The target was a type II toxin-antitoxin system RelE/ParE family toxin from an unclassified Caulobacter.

Target sequence: MSFTVSVSARAQTDVRRLDVQLSAHSPRAAARLGLLLENALDSLVEAPMRGRLVGRTAREINIPFGRSGYIIRYRVSGRRVIVTRIWHGLEDREP

Starting nanobody binder, numbered sequentially along the chain: QVQLVESGGGLVQAGGSLRLSCAASGRTSSIRRMGWFRQAPGKEREFVAVVSVRLGLPDYAHSVKGRFTISRDNAKNTVYLQMNSLKPEDTAVYYCAVQLRGRSPGTWKYWGQGTQVTVSS

In silico complex, binder last:
């Protein structure tokens, strides 16, 4: 059973911020992060419940990257997955 | 199984602007990235720009960075290329192409027929 995975406008803004931040230090690492994010989204097409619950309806998966990682926050509604936020693991998580 | 139709090409003076469109139809749910390539007479096809369908991350060839902007309309499965500050060396046939999920990076599976852009001095 396949789910439709979409990325909210705010999560796309998160991704652009993270890409700019990482590219400033390593364009290669930023390219690798992009691939890891795409693969993580593909995993949610088939297995959206793999992420841990982090409240009433929100779920998170962690993407290991170097000494830290990135967090994808999403929710599942019917057969739709909506990615709402993406953060670096060490940054402040604002709504 | 994915069909791509480009439009928006034409003749424009140097310094001018054009906006290309590429509409995708068919089995579009597996598209990972949509992009633009171009081929001038006697030259090899070259990468111009790409955007991630879900993430919205763009990337550009060095020669067009700062002048061209790629964007996408999710509702219509359409990608756009806004071309500003056009130069005669931008003259080429522009092709839309797609990458599918699960394919090796750099593998472009489906291609449009192309649209001509001619930039005069």
């Amino acid at each position: 059973m396949s789910f439709t995975v979409s990325v909210s406008a705010r999560a796309q803004t998160d991704v652009r911020r993270l890409d700019v931040q990482l590219s400033a230090h390593s364009p290669r690492a930023a390219a690798r992060l992009g691939l890891l994010l795409e693969n993580a989204l593909d995993s949610l097409v088939e297995a959206p419940m793999r992420g841990r619950l982090v409240g009433r309806t929100a779920r998170e998966i962690n993407i290991p990257f170097g000494r830290s990682g990135y967090i994808i926050r999403y929710r599942v509604s019917g057969r739709r997955v909506i990615v709402t936020r993406i953060w670096h693991g060490l940054e402040d998580r604002e709504p | 199984q994915v069909q791509l139709v480009e439009s928006g090409g034409g003749l424009v003076q140097a310094g001018g602007s054009l906006r290309l469109s590429c509409a995708a139809s068919g089995r579009t749910s597996s598209i990972r990235r949509m992009g633009w390539f171009r081929q001038a007479p006697g030259k090899e096809r070259e990468f111009v720009a790409v955007v991630s369908v879900r993430l919205g991350l763009p990337d550009y060839a060095h020669s067009v960075k700062g002048r061209f902007t790629i964007s996408r309309d999710n509702a219509k499965n359409t990608v756009y290329l806004q071309m500003n500050s056009l130069k005669p060396e931008d003259t080429a046939v522009y092709y839309c192409a797609v990458q599918l999920r699960g394919r090796s990076p750099g593998t472009w599976k489906y291609w449009g027929q192309g649209t001509q852009v001619t930039v005069s001095s």

All structures and changes in binding were computational predictions, and none was confirmed by measurement.

## Variant 1: P58T and P105R

The paired swaps P58T in CDR2 and P105R in CDR3 were predicted to strengthen binding, and the variant became the current lead. Neither new residue touched the target consistently, although P105 had grazed target L35. Binder R32 and R33 gained salt bridges to target E38, while binder R54 exchanged its own for a hydrogen bond to the target's V5 backbone. The benefit may have been indirect and could not be assigned to either swap.

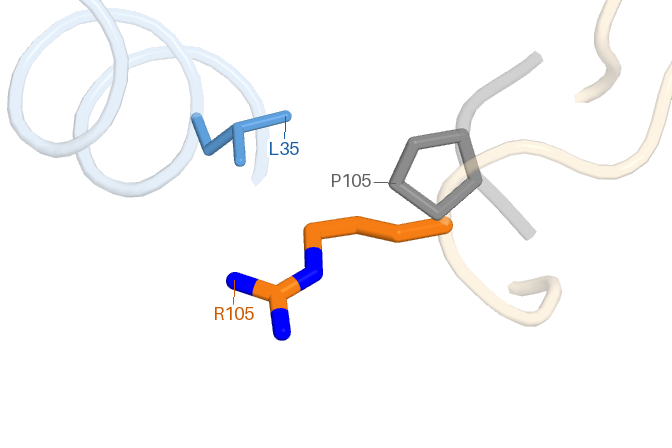
P105R near target L35, with the old side chain gray, the new one orange and target residues blue. Dashes in these pictures mark polar contacts in a single prediction; some don't hold up in repeat predictions, and the text doesn't count them.

## Variant 2: R33T

R33T in CDR1 was predicted to impair binding severely. Arginine had formed a salt bridge with target E38, whereas the short, neutral threonine made no lasting contact. Neighboring binder R32 also lost its bonds to target E38 and N39.

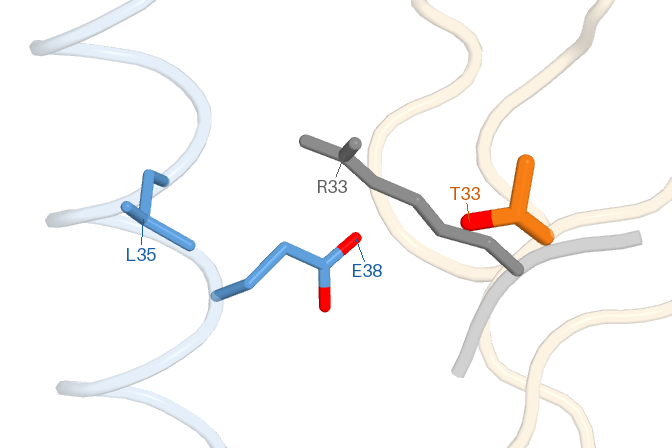
R33T with target L35 and E38.

## Variant 3: R33G

R33G was computed to be unfavorable. Glycine likewise removed the salt bridge to target E38, and binder R32 and S52 lost their bonds to that glutamate. Both swaps suggested a need for a long, positive side chain here, though the contacts did not clearly explain why threonine cost more.

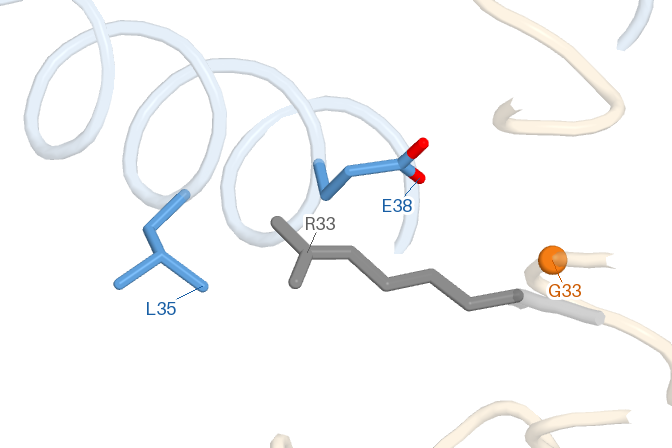
R33G beside target L35 and E38.

## Variant 4: R101N and R105Q

Together, the CDR3 swaps R101N and R105Q were inferior to the current lead by the score. R101 had rested against target D42 and V45, but asparagine reached only D42. Position 105 remained unengaged, and binder R32 and R33 lost their salt bridges to target E38. Removing positive charge near an acidic surface was a plausible cause, but neither swap was isolated.

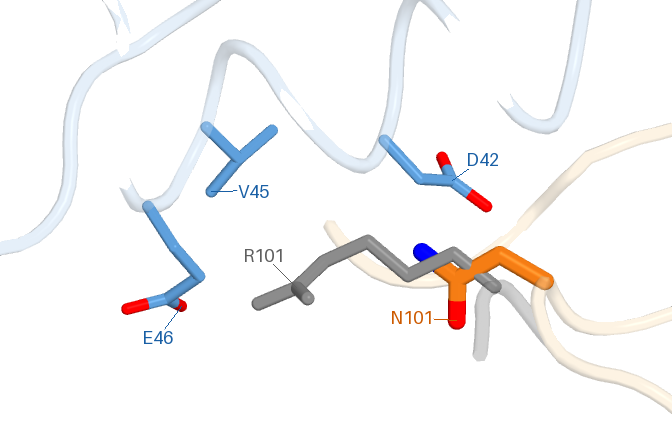
R101N with target D42, V45 and E46.

## Variant 5: R54N

R54N in CDR2 was predicted to weaken binding. Arginine had lain against target V5 and L41, hydrogen-bonded to the V5 backbone and paired with D42. Asparagine instead touched target V7 and made a backbone hydrogen bond with Q12. Those contacts, and a new salt bridge from binder R101 to target E46, apparently did not compensate.

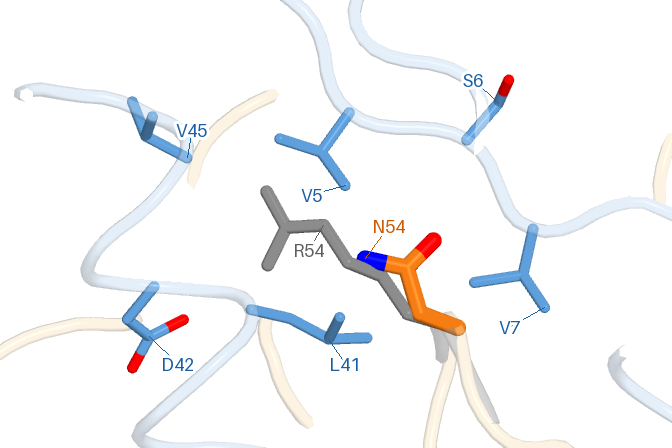
R54N among target V5, V7, L41 and D42.

## Variant 6: R32K

R32K in CDR1 was predicted to destabilize the complex markedly. Arginine had formed salt bridges with target E38 and D42 and a hydrogen bond with N39, while lysine merely leaned on E38. Because the charge was preserved, arginine's broad guanidinium group, which can bond in several directions, seemed to matter.

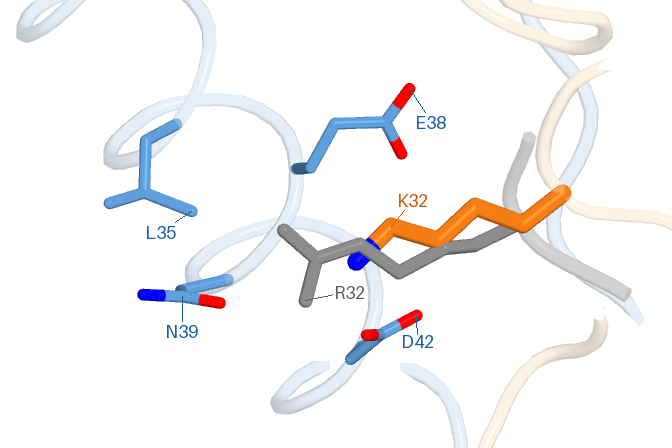
R32K facing target E38, N39 and D42.

## Variant 7: R32S

R32S was predicted to impair binding. Serine only brushed target E38 and kept none of arginine's polar bonds. Binder R105 gained a salt bridge to target D42, which may explain why the penalty was smaller than with lysine.

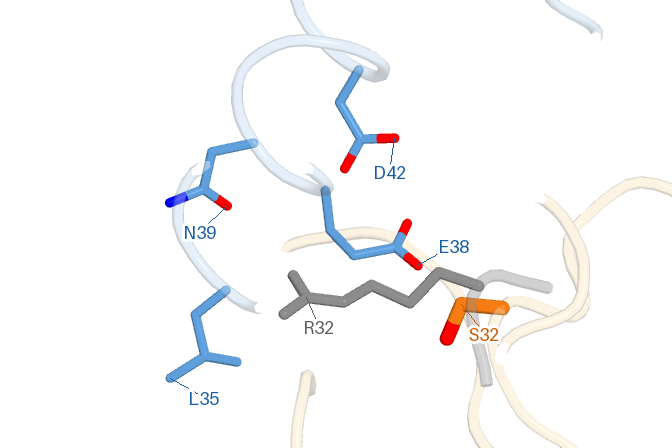
R32S near target E38, N39 and D42.

## Variant 8: R54S

R54S was inferior by the score. Serine made only glancing contact with target V7, Q12 and L41, giving up the D42 salt bridge and the hydrogen bond to the V5 backbone. Like asparagine, it apparently lacked the reach and charge to link the target's strand to its acidic helix.

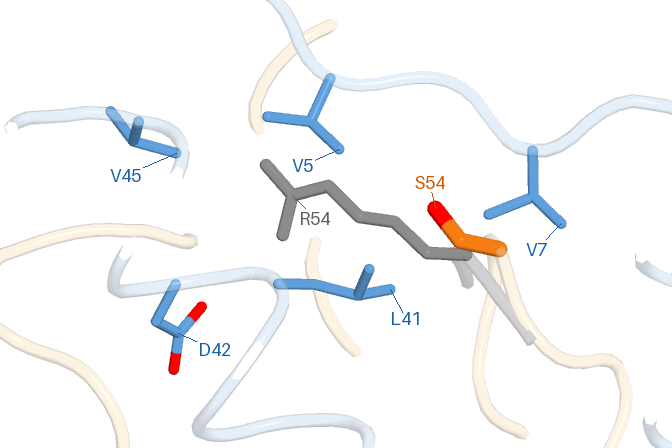
R54S among target V5, V7, L41 and D42.

## Variant 9: R32G and R54Y

Combining R32G with R54Y was computed to be strongly unfavorable. Glycine lost arginine's hold on target E38, N39 and D42. Tyrosine lay against target V5, E38, L41 and D42 but could not form a salt bridge, and binder R33 lost its bridge to E38 as well. The loss of charge pairing probably outweighed the added packing, although the two effects could not be separated.

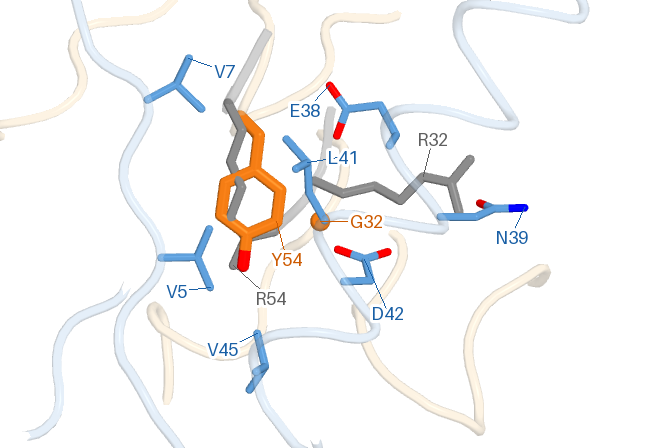
R54Y and R32G with target V5, E38, N39, L41 and D42.

## Variant 10: S52W

S52W in CDR2 was predicted to stabilize the complex and was carried forward as the current lead. Serine had hydrogen-bonded to target E38, whereas tryptophan covered helical G34, L35 and E38. Glycine's lack of a side chain probably left room for the broad ring. Binder L55 also reached target G34, and binder R54 regained its E38 salt bridge. Binder R32 and R33 lost theirs, and R32 its bond to target N39, suggesting that a close nonpolar fit could outweigh polar bonds.

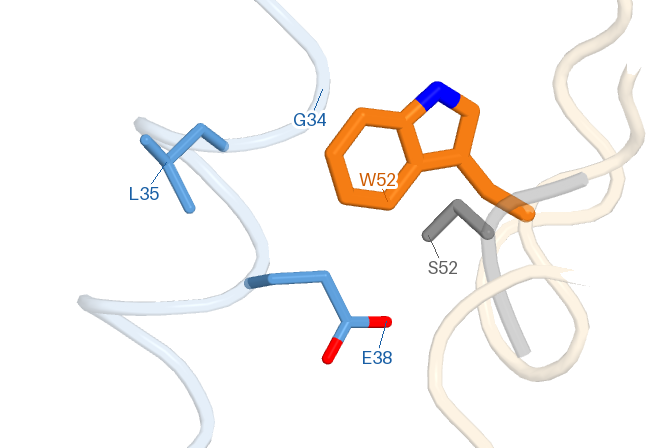
S52W against target G34, L35 and E38.

## Variant 11: W52E

W52E was predicted to weaken binding sharply. The swap removed the ring from target G34 and L35 and put a negative charge close to E38, where repulsion was likely. Binder R32 also lost its salt bridge to target D42.

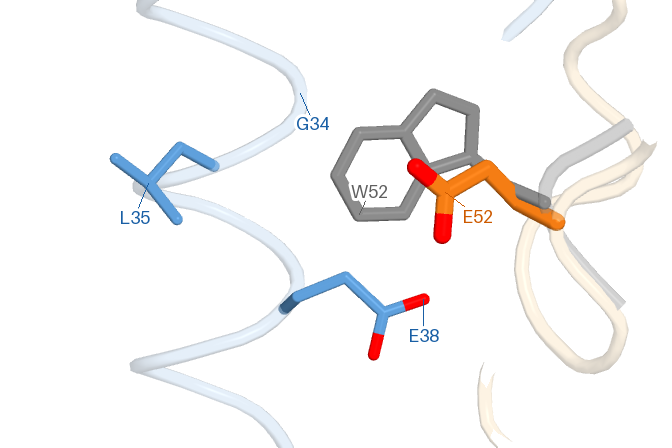
W52E with target G34, L35 and E38.

## Variant 12: W108F

W108F in CDR3 was computed to be about neutral and was not retained. Neither aromatic side chain engaged the target, and a regained salt bridge between binder R32 and target E38 brought no evident benefit.

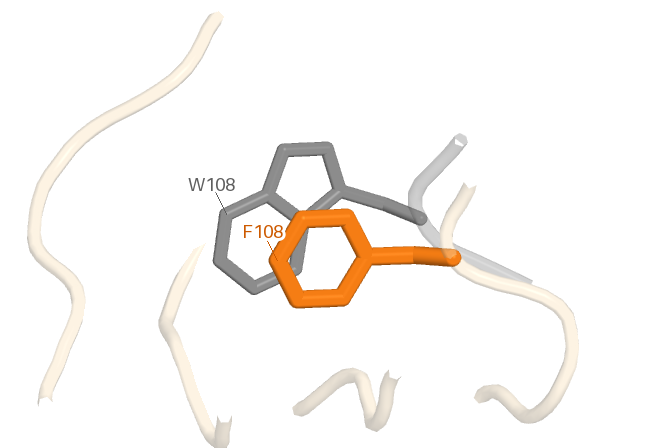
W108F, with no target residue close enough to be drawn.

## Variant 13: R54K and L55G

The CDR2 pair R54K and L55G was far inferior by the score. In the current lead, R54 paired with target E38 and D42, and L55 nestled among target V15, G34, L37 and E38. The variant could not be placed reliably on the target, so its contacts were unknown. Loss of the leucine's hydrophobic bulk or of the guanidinium group could have contributed.

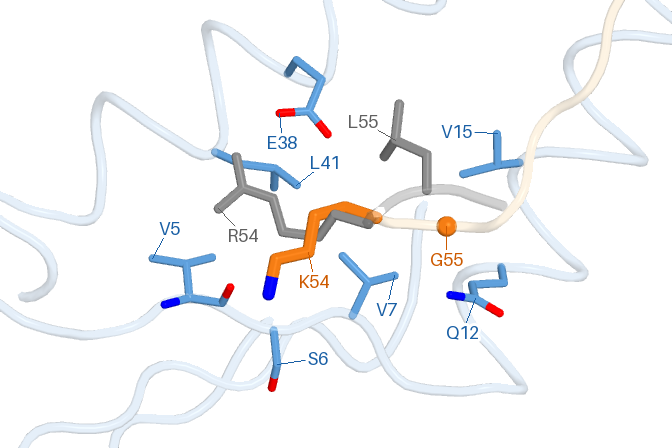
R54K and L55G laid onto the earlier design's pose, near target Q12, V15, E38 and L41.

## Variant 14: R54F

R54F was predicted to destabilize the complex substantially. Phenylalanine met the hydrophobic target residues V5, V7 and L41 but gave up the salt bridges to E38 and D42 and the backbone hydrogen bond with Q12. Binder W52 and L55 also lost contact with target G34. Hydrophobic bulk alone therefore appeared insufficient at this position.

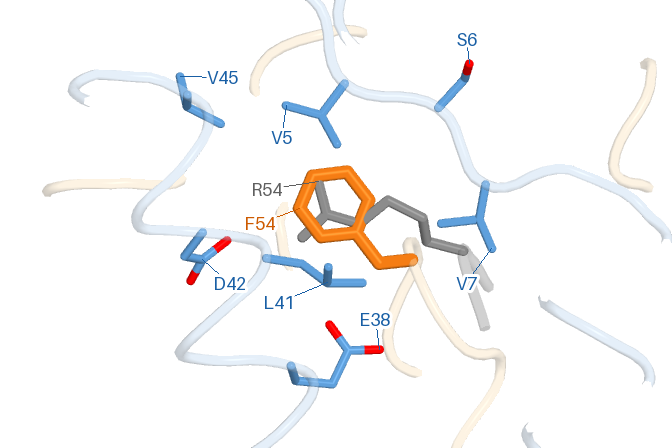
R54F among target V5, V7, E38, L41 and D42.

## Variant 15: L57I and T58I

The CDR2 swaps L57I and T58I were computed to be highly unfavorable. Leucine had contacted target V15 and D19, while I57 kept only V15. Position 58 shifted from grazing target R16 to grazing D19. Isoleucine's branching close to the backbone may have fitted poorly, but these small contact changes did not explain the size of the loss.

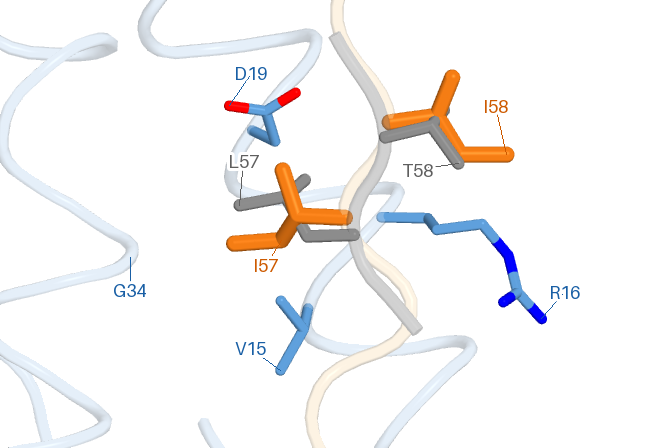
L57I and T58I beside target V15, R16 and D19.

## Variant 16: L55H and L57F

L55H with L57F was predicted to impair binding greatly. Both leucines had touched target V15, with L55 extending to G34, L37 and E38, and L57 to D19. No dependable binding arrangement emerged for the variant. Rigid rings, one of them polar, may have suited this surface poorly, though neither was tested alone.

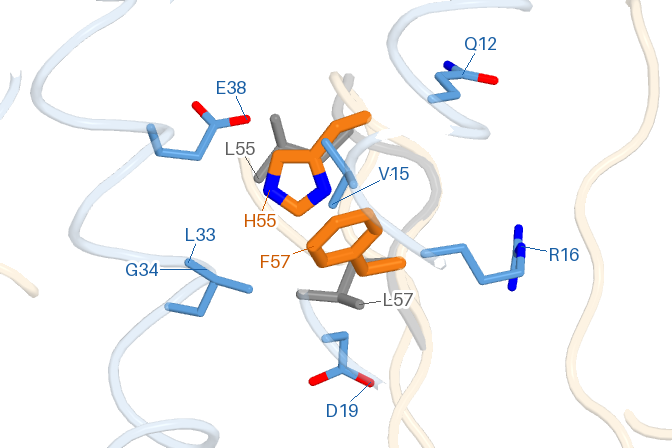
L55H and L57F laid onto the earlier design's pose, near target V15, D19, G34 and E38.

## Variant 17: Q99E

Q99E in CDR3 was predicted to improve binding, and the variant became the current lead. Neither glutamine nor glutamate contacted the target persistently. Binder R105 settled against target L35, while binder R32 lost its salt bridge to target D42. The new charge may have repositioned CDR3, but the contacts did not establish a cause.

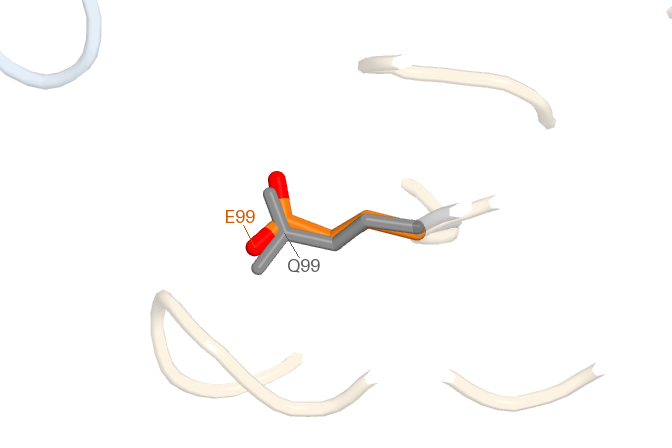
Q99E, with no target residue near enough to be drawn.

## Variant 18: R101Y

R101Y was predicted to weaken binding. Arginine had only skimmed target E38 and D42, whereas tyrosine hydrogen-bonded to E38. As with the variant containing R101N, the result suggested that positive charge near these acids was useful even without a salt bridge.

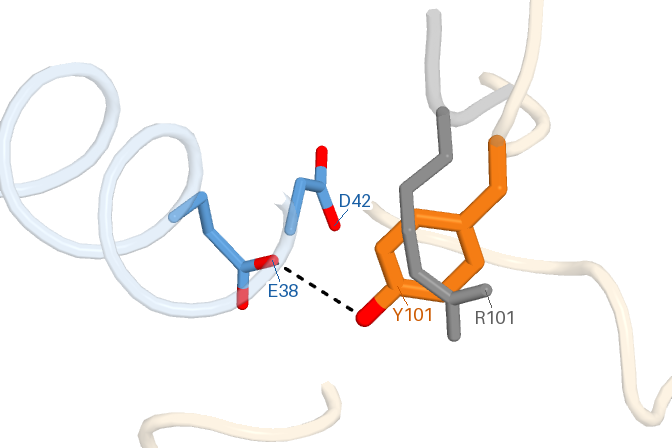
R101Y with target E38 and D42.

## Final design and target preferences

The best design was variant 17, which carried S52W, P58T, Q99E and P105R. It was far superior to the starting nanobody by the score, and its interface was predicted with confidence.

Final sequence: QVQLVESGGGLVQAGGSLRLSCAASGRTSSIRRMGWFRQAPGKEREFVAVVWVRLGLTDYAHSVKGRFTISRDNAKNTVYLQMNSLKPEDTAVYYCAVELRGRSRGTWKYWGQGTQVTVSS

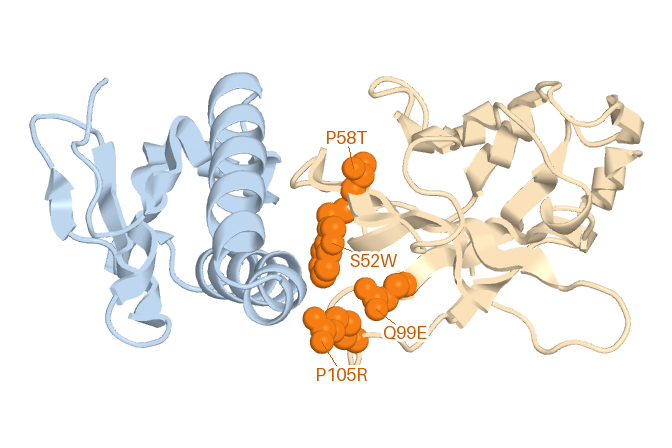
The final complex, with the target pale blue, the binder pale orange and side chains differing from the start shown as orange spheres.

The predictions favored an interface carried mainly by CDR2. Binder position 52 benefited from a broad aromatic ring over target G34, L35 and E38. Position 54 favored arginine, whose long chain lay against target V7 and L41 while its charge paired with E38 and D42. Leucines at 55 and 57 covered the helical surface around target V15 and L37, although they were only ever replaced in paired swaps.

Around this core, the predictions favored keeping binder arginines at 32, 33 and 101, even though R32 only rested against target E38 in the final model and the other two made no firm contact. Binder R105 touched target L35 and hydrogen-bonded to the A31 backbone, while T58 and E99 were retained without a clear direct role.

The predictions disfavored a negative charge at binder position 52, short or neutral aromatic side chains at 54, lysine as a substitute for R32, and loss of positive charge near target E38 and D42.